Student: The target is an FCP1 homology domain-containing protein from Burkholderiales: MARVRLIVFDLDETLVHATEVALPCAHSFRIGPYFVYVRPFASDLIRFCASHFDMAVWSSSSERYVEIVTAELFGTSYPVAFSWAVSKCVQKVDPKSNGYVYIKDLRKALKHGYAADEIIMIDDSPEKLQRQPTRHLCLTEFTGDPCDTELLGVIERVKAMAEM

The starting binder is a nanobody: QVQLQESGGGLVQPGGSLRLSCAASGRSISDYSMSWFRQAPGKEREFVAVAFRLTGSTFYADSVQGRFTVSRDDAKNTVYLQMNSLKPEDTAVYYCAILELRNWGYKIKYWGQGTQVTVSS

The predicted pose of the binder on its target:
């Protein structure tokens, strides 16, 4: 089994939740009309990963949104190898819904020096990682609950990976 | 039916130590990760430490790393929090919690009733 070198983070419903209607709890920051709520333990997870892995961001959102959220979560303290948005996704028609699926094909990271088997993608949407499902740490979506503990499970797993 | 009862809280001077216990009944803790949270007056409840079931590892909030140690005794159905080098900012009600793993994430399934820790000179 190849050693994990890169942790790739989704944003919406994985590390943050953005909404136009304020929730009963305090938001973390604003982007235009959106109140943005950072998932509990997101900063702990990022800090742990920064000491053991390379990090990247890949979201199926717009370039501008990804840029702002990445800056808020990672700042200048935690370098990322890349920060990708919807333009890097492969668009496919989903035969069940007759809508679109935006696939995050991890083979695209090869140009940045990472083979797909060296990558773990943290994302709430299993359909987006359908091309490398064994590389996907799939979470329940975050919708702003300040008592959310989902990321503790990811922390447990990445700690185990760091010790390999 | 599951009940979590914390004990061991009290008044202690800065630099002192306390050991909290959380006894579970109605269900074995061997199937769960066990966690400690705390809540100071007027503040949100915040994470302190977790003793993971699956890997046996632990994880701590930055504010307590190196000073607090979480441990578990599954045979006694009890989780502990050893608190050393206590500071006034550690003053809070401390709660234990049972975490259930679903896929790769944890959900809080049960909360304890809490025990007061006061660090004051």
């Amino acid at each position: 089994m190849a050693r994990v070198r890169l942790i790739v983070f989704d944003l919406d419903e994985t590390l943050v939740h953005a909404t136009e209607v304020a929730l009963p709890c305090a938001h973390s920051f604003r982007i235009g009309p959106y109140f943005v709520y950072v998932r509990p333990f997101a900063s702990d997870l990022i800090r742990f990963c920064a000491s053991h892995f390379d990090m990247a961001v890949w979201s199926s959102s717009s370039e501008r949104y990804v840029e702002i959220v990445t800056a808020e979560l990672f700042g200048t303290s935690y370098p990322v190898a890349f920060s990708w948005a919807v333009s890097k996704c492969v668009q496919k028609v989903d035969p069940k819904s007759n809508g679109y699926v935006y696939i995050k094909d991890l083979r695209k990271a090869l140009k940045h020096g990472y083979a797909a088997d060296e990558i773990i993608m943290i994302d709430d949407s299993p359909e987006k990682l359908q091309r490398q499902p064994t590389r996907h740490l799939c979470l329940t979506e975050f919708t702003g609950d300040p008592c959310d503990t989902e990321l503790l499970g990811v922390i447990e797993r990445v700690k185990a990976m760091a010790e390999m | 039916q599951v009940q979590l009862q914390e004990s061991g809280g009290g008044l202690v001077q800065p630099g002192g130590s306390l050991r909290l216990s959380c006894a579970a009944s109605g269900r074995s803790i061997s199937d769960y990760s066990m966690s400690w949270f705390r809540q100071a007056p007027g503040k949100e409840r915040e994470f302190v430490a977790v003793a993971f079931r699956l890997t046996g590892s632990t994880f701590y909030a930055d504010s307590v790393q190196g000073r607090f140690t979480v441990s578990r005794d599954d045979a006694k159905n009890t989780v502990y929090l050893q608190m050393n080098s206590l500071k006034p900012e550690d003053t809070a009600v401390y709660y234990c919690a049972i975490l259930e793993l679903r896929n790769w994430g944890y959900k809080i399934k049960y909360w304890g009733q809490g025990t007061q820790v006061t660090v004051s000179s």

How does it sit?

Tutor: Every structure and outcome here is predicted, with no binding measured. Numbering runs sequentially along each chain. The nanobody lies against the target helix around T149 to K159. In CDR2, F52 and F59 cover target L152, while L54 and T55 hydrogen-bond to target E156. In CDR3, W104 reaches the target strand at L137 and C138, Y106 lies along the helix, and K107 pairs with target E150.

Student: What does L99A do in CDR3?

Tutor: It comes out far behind in the prediction. L99 only grazes target L152, yet with alanine the nanobody cannot be placed reliably. That light contact doesn't explain the loss; perhaps leucine supports the loop's shape.

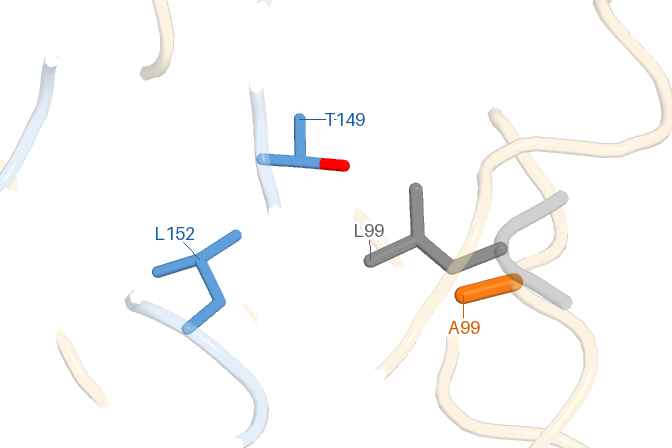
L99A beside target T149 and L152, with the old side chain gray, the new one orange and target residues blue. Only one of the repeated predictions is pictured each time, with dashes for its possible hydrogen bonds; a bond that most other predictions lack is treated as absent in the text.

Student: And I108L, also in CDR3?

Tutor: A large predicted loss. I108 rests on target T149, and the mutant has no dependable pose. The two side chains are the same size, so branching may matter here.

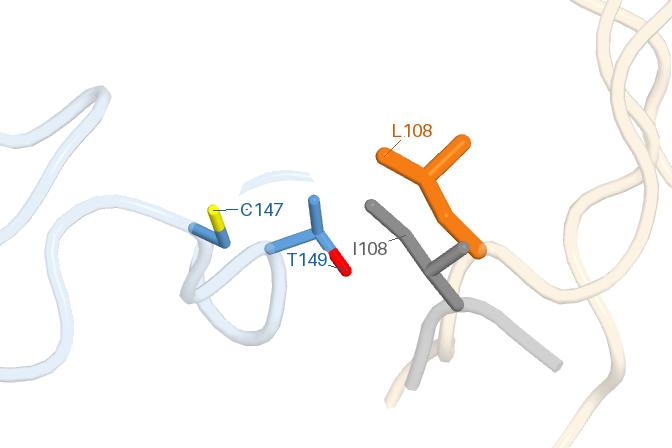
I108L beside target C147 and T149.

Student: How about W104L in that loop?

Tutor: This mutant falls behind in the prediction. Leucine keeps the packing on target L137 and C138, but loses tryptophan's contact with R157 and the backbone hydrogen bond to V154. Binder K107 also loses its salt bridge. Hydrophobic contact with the strand alone seems insufficient.

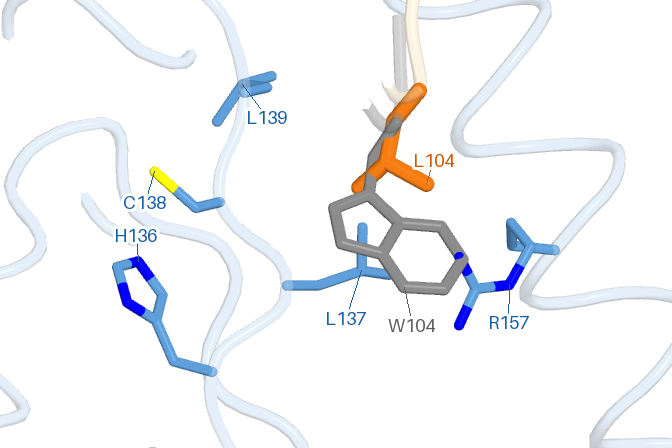
W104L with target L137, C138 and R157.

Student: What about G105D, next door?

Tutor: The prediction puts it far behind. G105 sits lightly against target L139, E150 and G153, and aspartate leaves the placement uncertain. It probably crowds the helix while bringing a negative charge near E150.

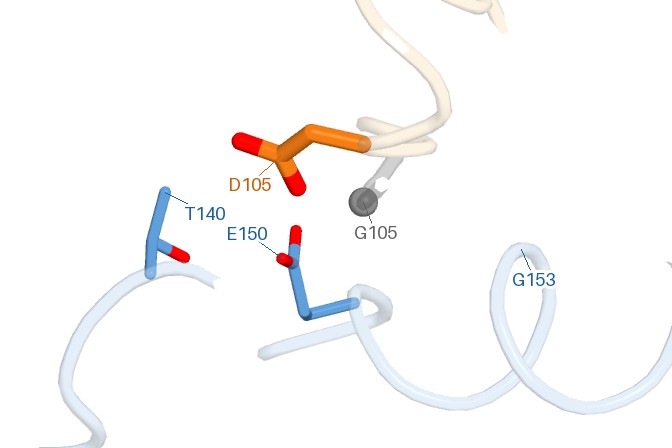
G105D among target T140, E150 and G153.

Student: And T55A in CDR2?

Tutor: That swap is a predicted loss. T55 packs against target E156 and hydrogen-bonds to it through both side chain and backbone. Alanine makes no lasting target contact, suggesting that the hydroxyl helps hold this turn against the glutamate.

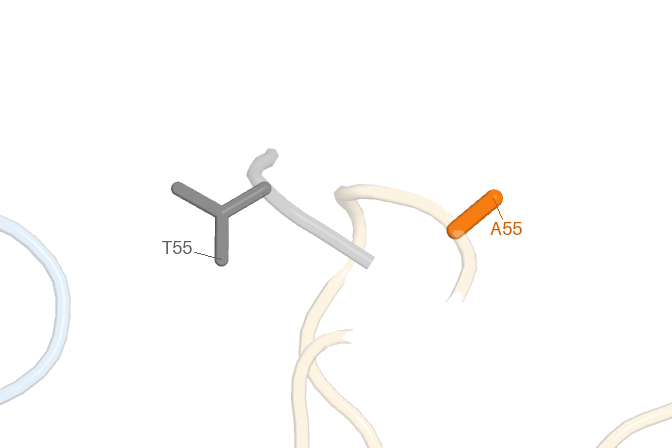
T55A, with the old binder laid onto the new pose.

Student: What if S57E in CDR2 comes with G105L and Y106I in CDR3?

Tutor: Together they bring a large predicted loss, so the starting design remains the parent. There, S57 skims target K159, G105 lies close to the helix, and Y106 covers target L152 and G153 while hydrogen-bonding to E156. The mutant has no reliable pose. Crowding at 105 is plausible, but the swaps can't be separated.

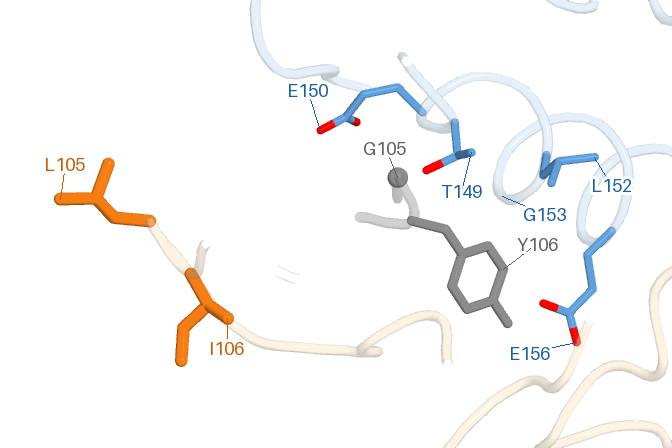
Y106I and G105L laid onto the earlier pose, near target E150, L152, G153 and E156.

Student: And F52L and S57D in CDR2, with Y106L?

Tutor: This mutant comes out ahead in the prediction and becomes the parent. L52 keeps phenylalanine's packing on target L152 and E156. D57 turns serine's faint contact with target K159 into a salt bridge. L106 gives up tyrosine's hydrogen bond to E156, but keeps the backbone bonds to target T149 and E150 and nestles against T149, L152 and G153.

Elsewhere, framework residues F37 and R45 now meet target C147, and binder V50 replaces F47 against target L152. Binder T58 loses its backbone bond to K159, while binder D62 no longer sits near the like charge of target D44. Better charge pairing and a closer fit may both help, but no single swap can be credited.

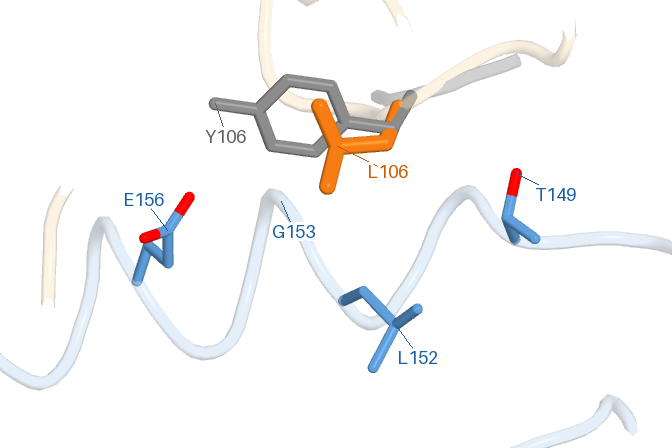
Y106L against target T149, L152, G153 and E156.

Student: What about S33G in CDR1, with L52Q and R53A in CDR2?

Tutor: They land far behind the new parent in the prediction. Binder S33 and R53 only brush target E156, whereas L52 presses against both it and L152. With all three changed, no trustworthy pose emerges. A polar amide may suit that leucine contact poorly, though the other swaps could also unsettle the loops.

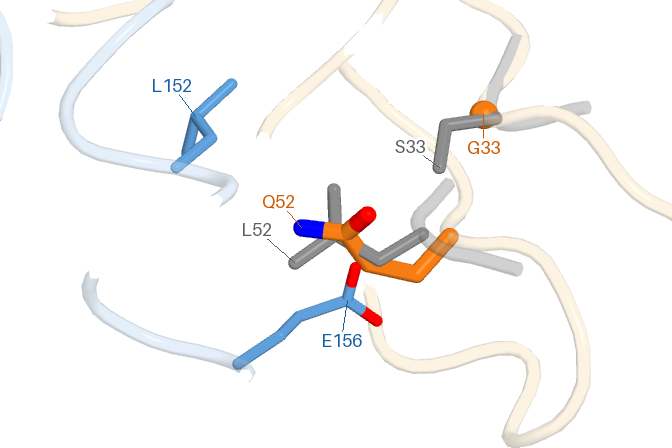
L52Q and S33G laid onto the earlier pose, beside target L152 and E156.

Student: How does N103G in CDR3 fare?

Tutor: It is a predicted gain and is carried forward. N103 hardly reaches target C138, and glycine has no persistent target contact, so contacts don't explain the gain. Glycine might let the loop turn more easily.

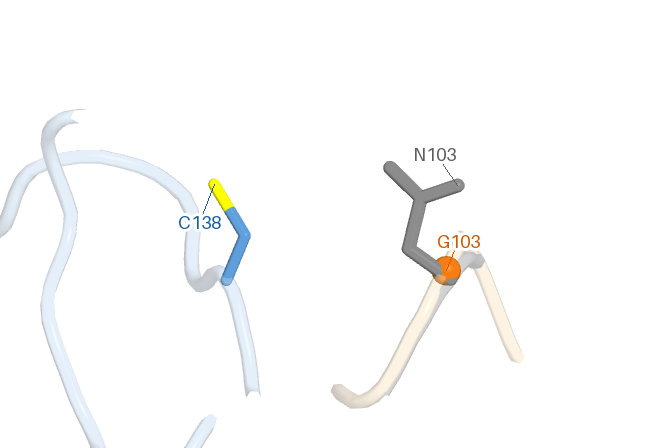
N103G near target C138.

Student: And W104N beside it?

Tutor: It comes out ahead in the prediction, giving a new parent. Asparagine keeps the packing on target L137 and the backbone bond with V154. Where tryptophan leaned on target C138 and R157, it hydrogen-bonds to the backbone of C138 and to R157. Leucine, in an earlier parent, lost both R157 and V154, so engaging those partners may matter more than bulk.

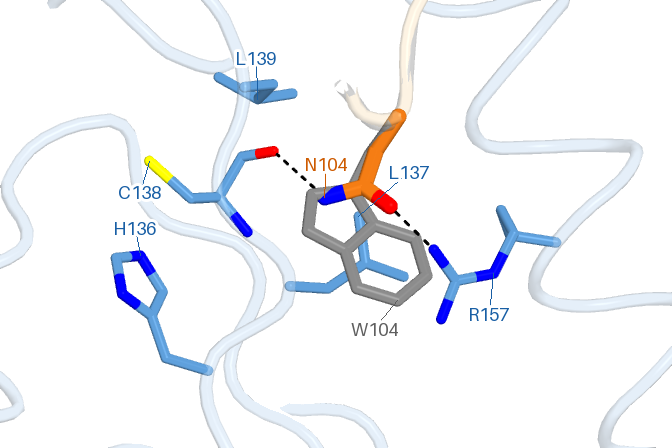
W104N with target L137, C138 and R157.

Student: What happens with L52E in CDR2?

Tutor: The predicted loss is large. Leucine lies against target L152 and E156, while the mutant cannot be placed with confidence. Glutamate would put a negative charge beside both a hydrophobic side chain and another acid, a likely mismatch where phenylalanine and leucine both fit.

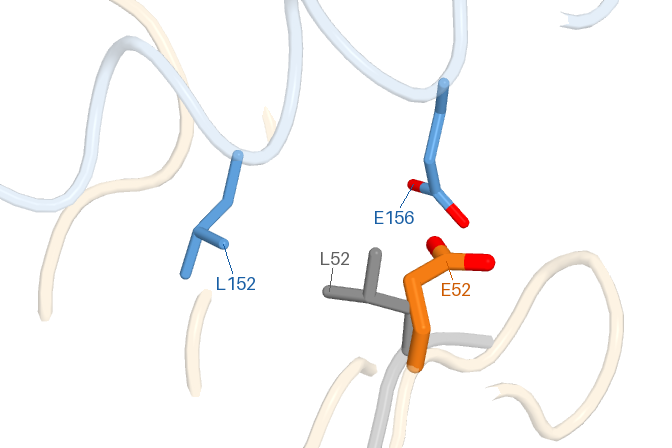
L52E laid onto the earlier pose, beside target L152 and E156.

Student: And V50I and L52N in CDR2, together with G105D?

Tutor: That combination finishes far behind in the prediction. In the parent, V50 and L52 share target L152, and G105 just reaches target E150 and G153. The mutant's pose is unresolved. G105D alone was already damaging in the starting design, so this says little about V50I or L52N individually.

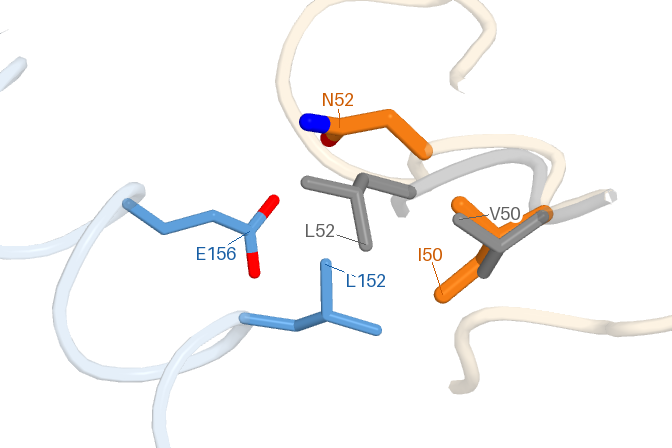
L52N and V50I laid onto the earlier pose, near target L152 and E156.

Student: What about L52R, with L99Q and K107Q in CDR3?

Tutor: These swaps give a large predicted loss. In the parent, L52 covers target L152, L99 now rests on target T149, and K107 hydrogen-bonds to target T140 and forms a salt bridge with E150. No dependable pose remains. Making two hydrophobic contacts polar and removing a charge pair could each contribute.

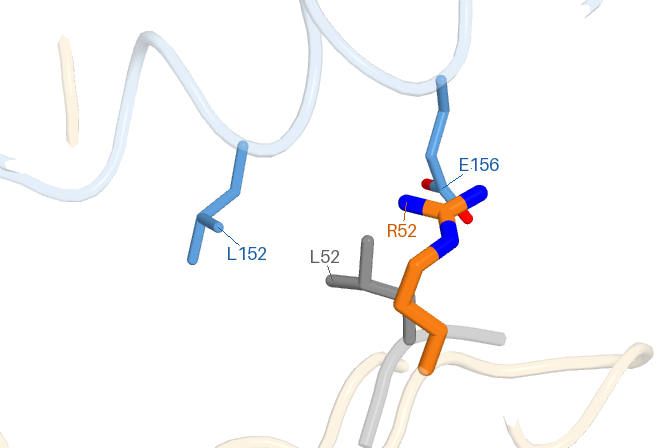
L52R laid onto the earlier pose, beside target L152 and E156.

Student: How does G105S do in CDR3?

Tutor: It comes out behind in the prediction. Glycine scarcely meets target E150 and G153, whereas serine packs against E150 and hydrogen-bonds to it. Binder K107 also gains packing on E150, but binder T55 loses its packing on target K159. The added contacts may come at the cost of the loop's fit.

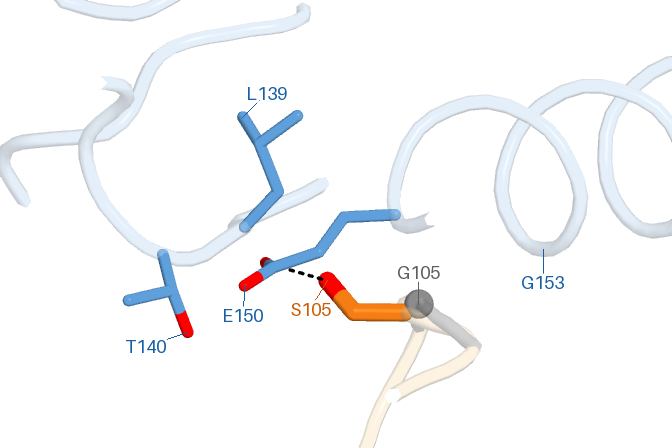
G105S among target L139, T140, E150 and G153.

Student: And G105A?

Tutor: A predicted loss, so the parent stays. Alanine presses on target E150, which glycine only brushed, and binder K107 shifts its packing from target T140 to E150. Since serine and aspartate also lose, this position probably needs glycine's small size or backbone freedom.

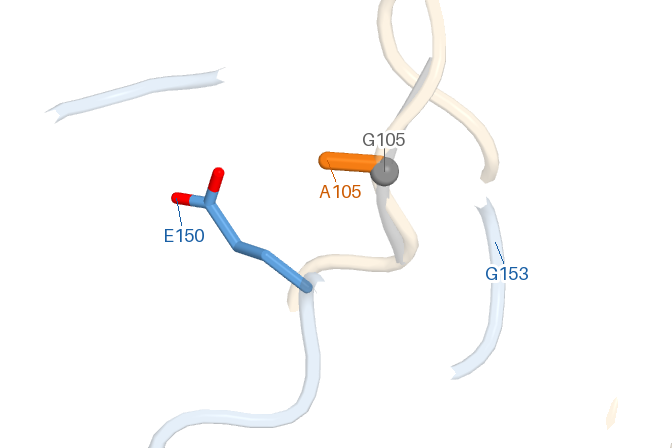
G105A beside target E150 and G153.

Student: Which design is best overall?

Tutor: The one carrying F52L, S57D, N103G, W104N and Y106L. It comes out far ahead of the start in the prediction, with a confidently modelled interface: QVQLQESGGGLVQPGGSLRLSCAASGRSISDYSMSWFRQAPGKEREFVAVALRLTGDTFYADSVQGRFTVSRDDAKNTVYLQMNSLKPEDTAVYYCAILELRGNGLKIKYWGQGTQVTVSS

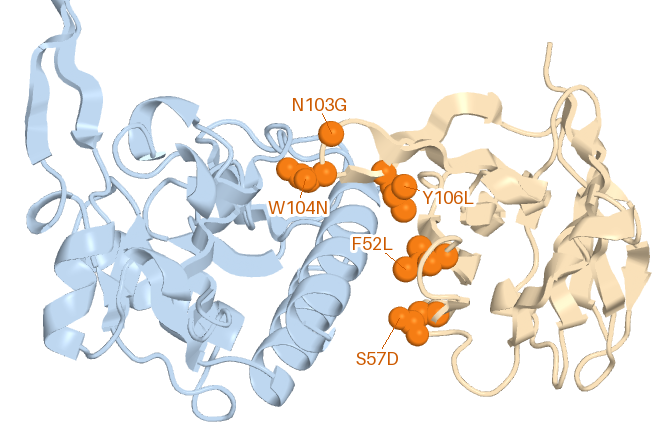
The final complex, with the target pale blue, the binder pale orange and side chains that differ from the start as orange spheres.

Student: So what does this target want from a binder?

Tutor: The predictions favor hydrophobic cover for target T149 and L152, supplied by binder V50, L52, F59, L99, L106 and I108. Around that patch they favor matched polar partners: the T55 hydroxyl for target E156, the N104 amide by target C138 and R157, positive K107 for target E150, and negative D57 for target K159. The evidence for L52 over phenylalanine, and for D57, L106 and K107, comes only from contacts and combined swaps.

They also favor glycine at binder 103 and 105. The things to avoid are added bulk at 105, charge and probably polarity at 52, trimming T55 or L99 to alanine, and leucine at 104 or 108.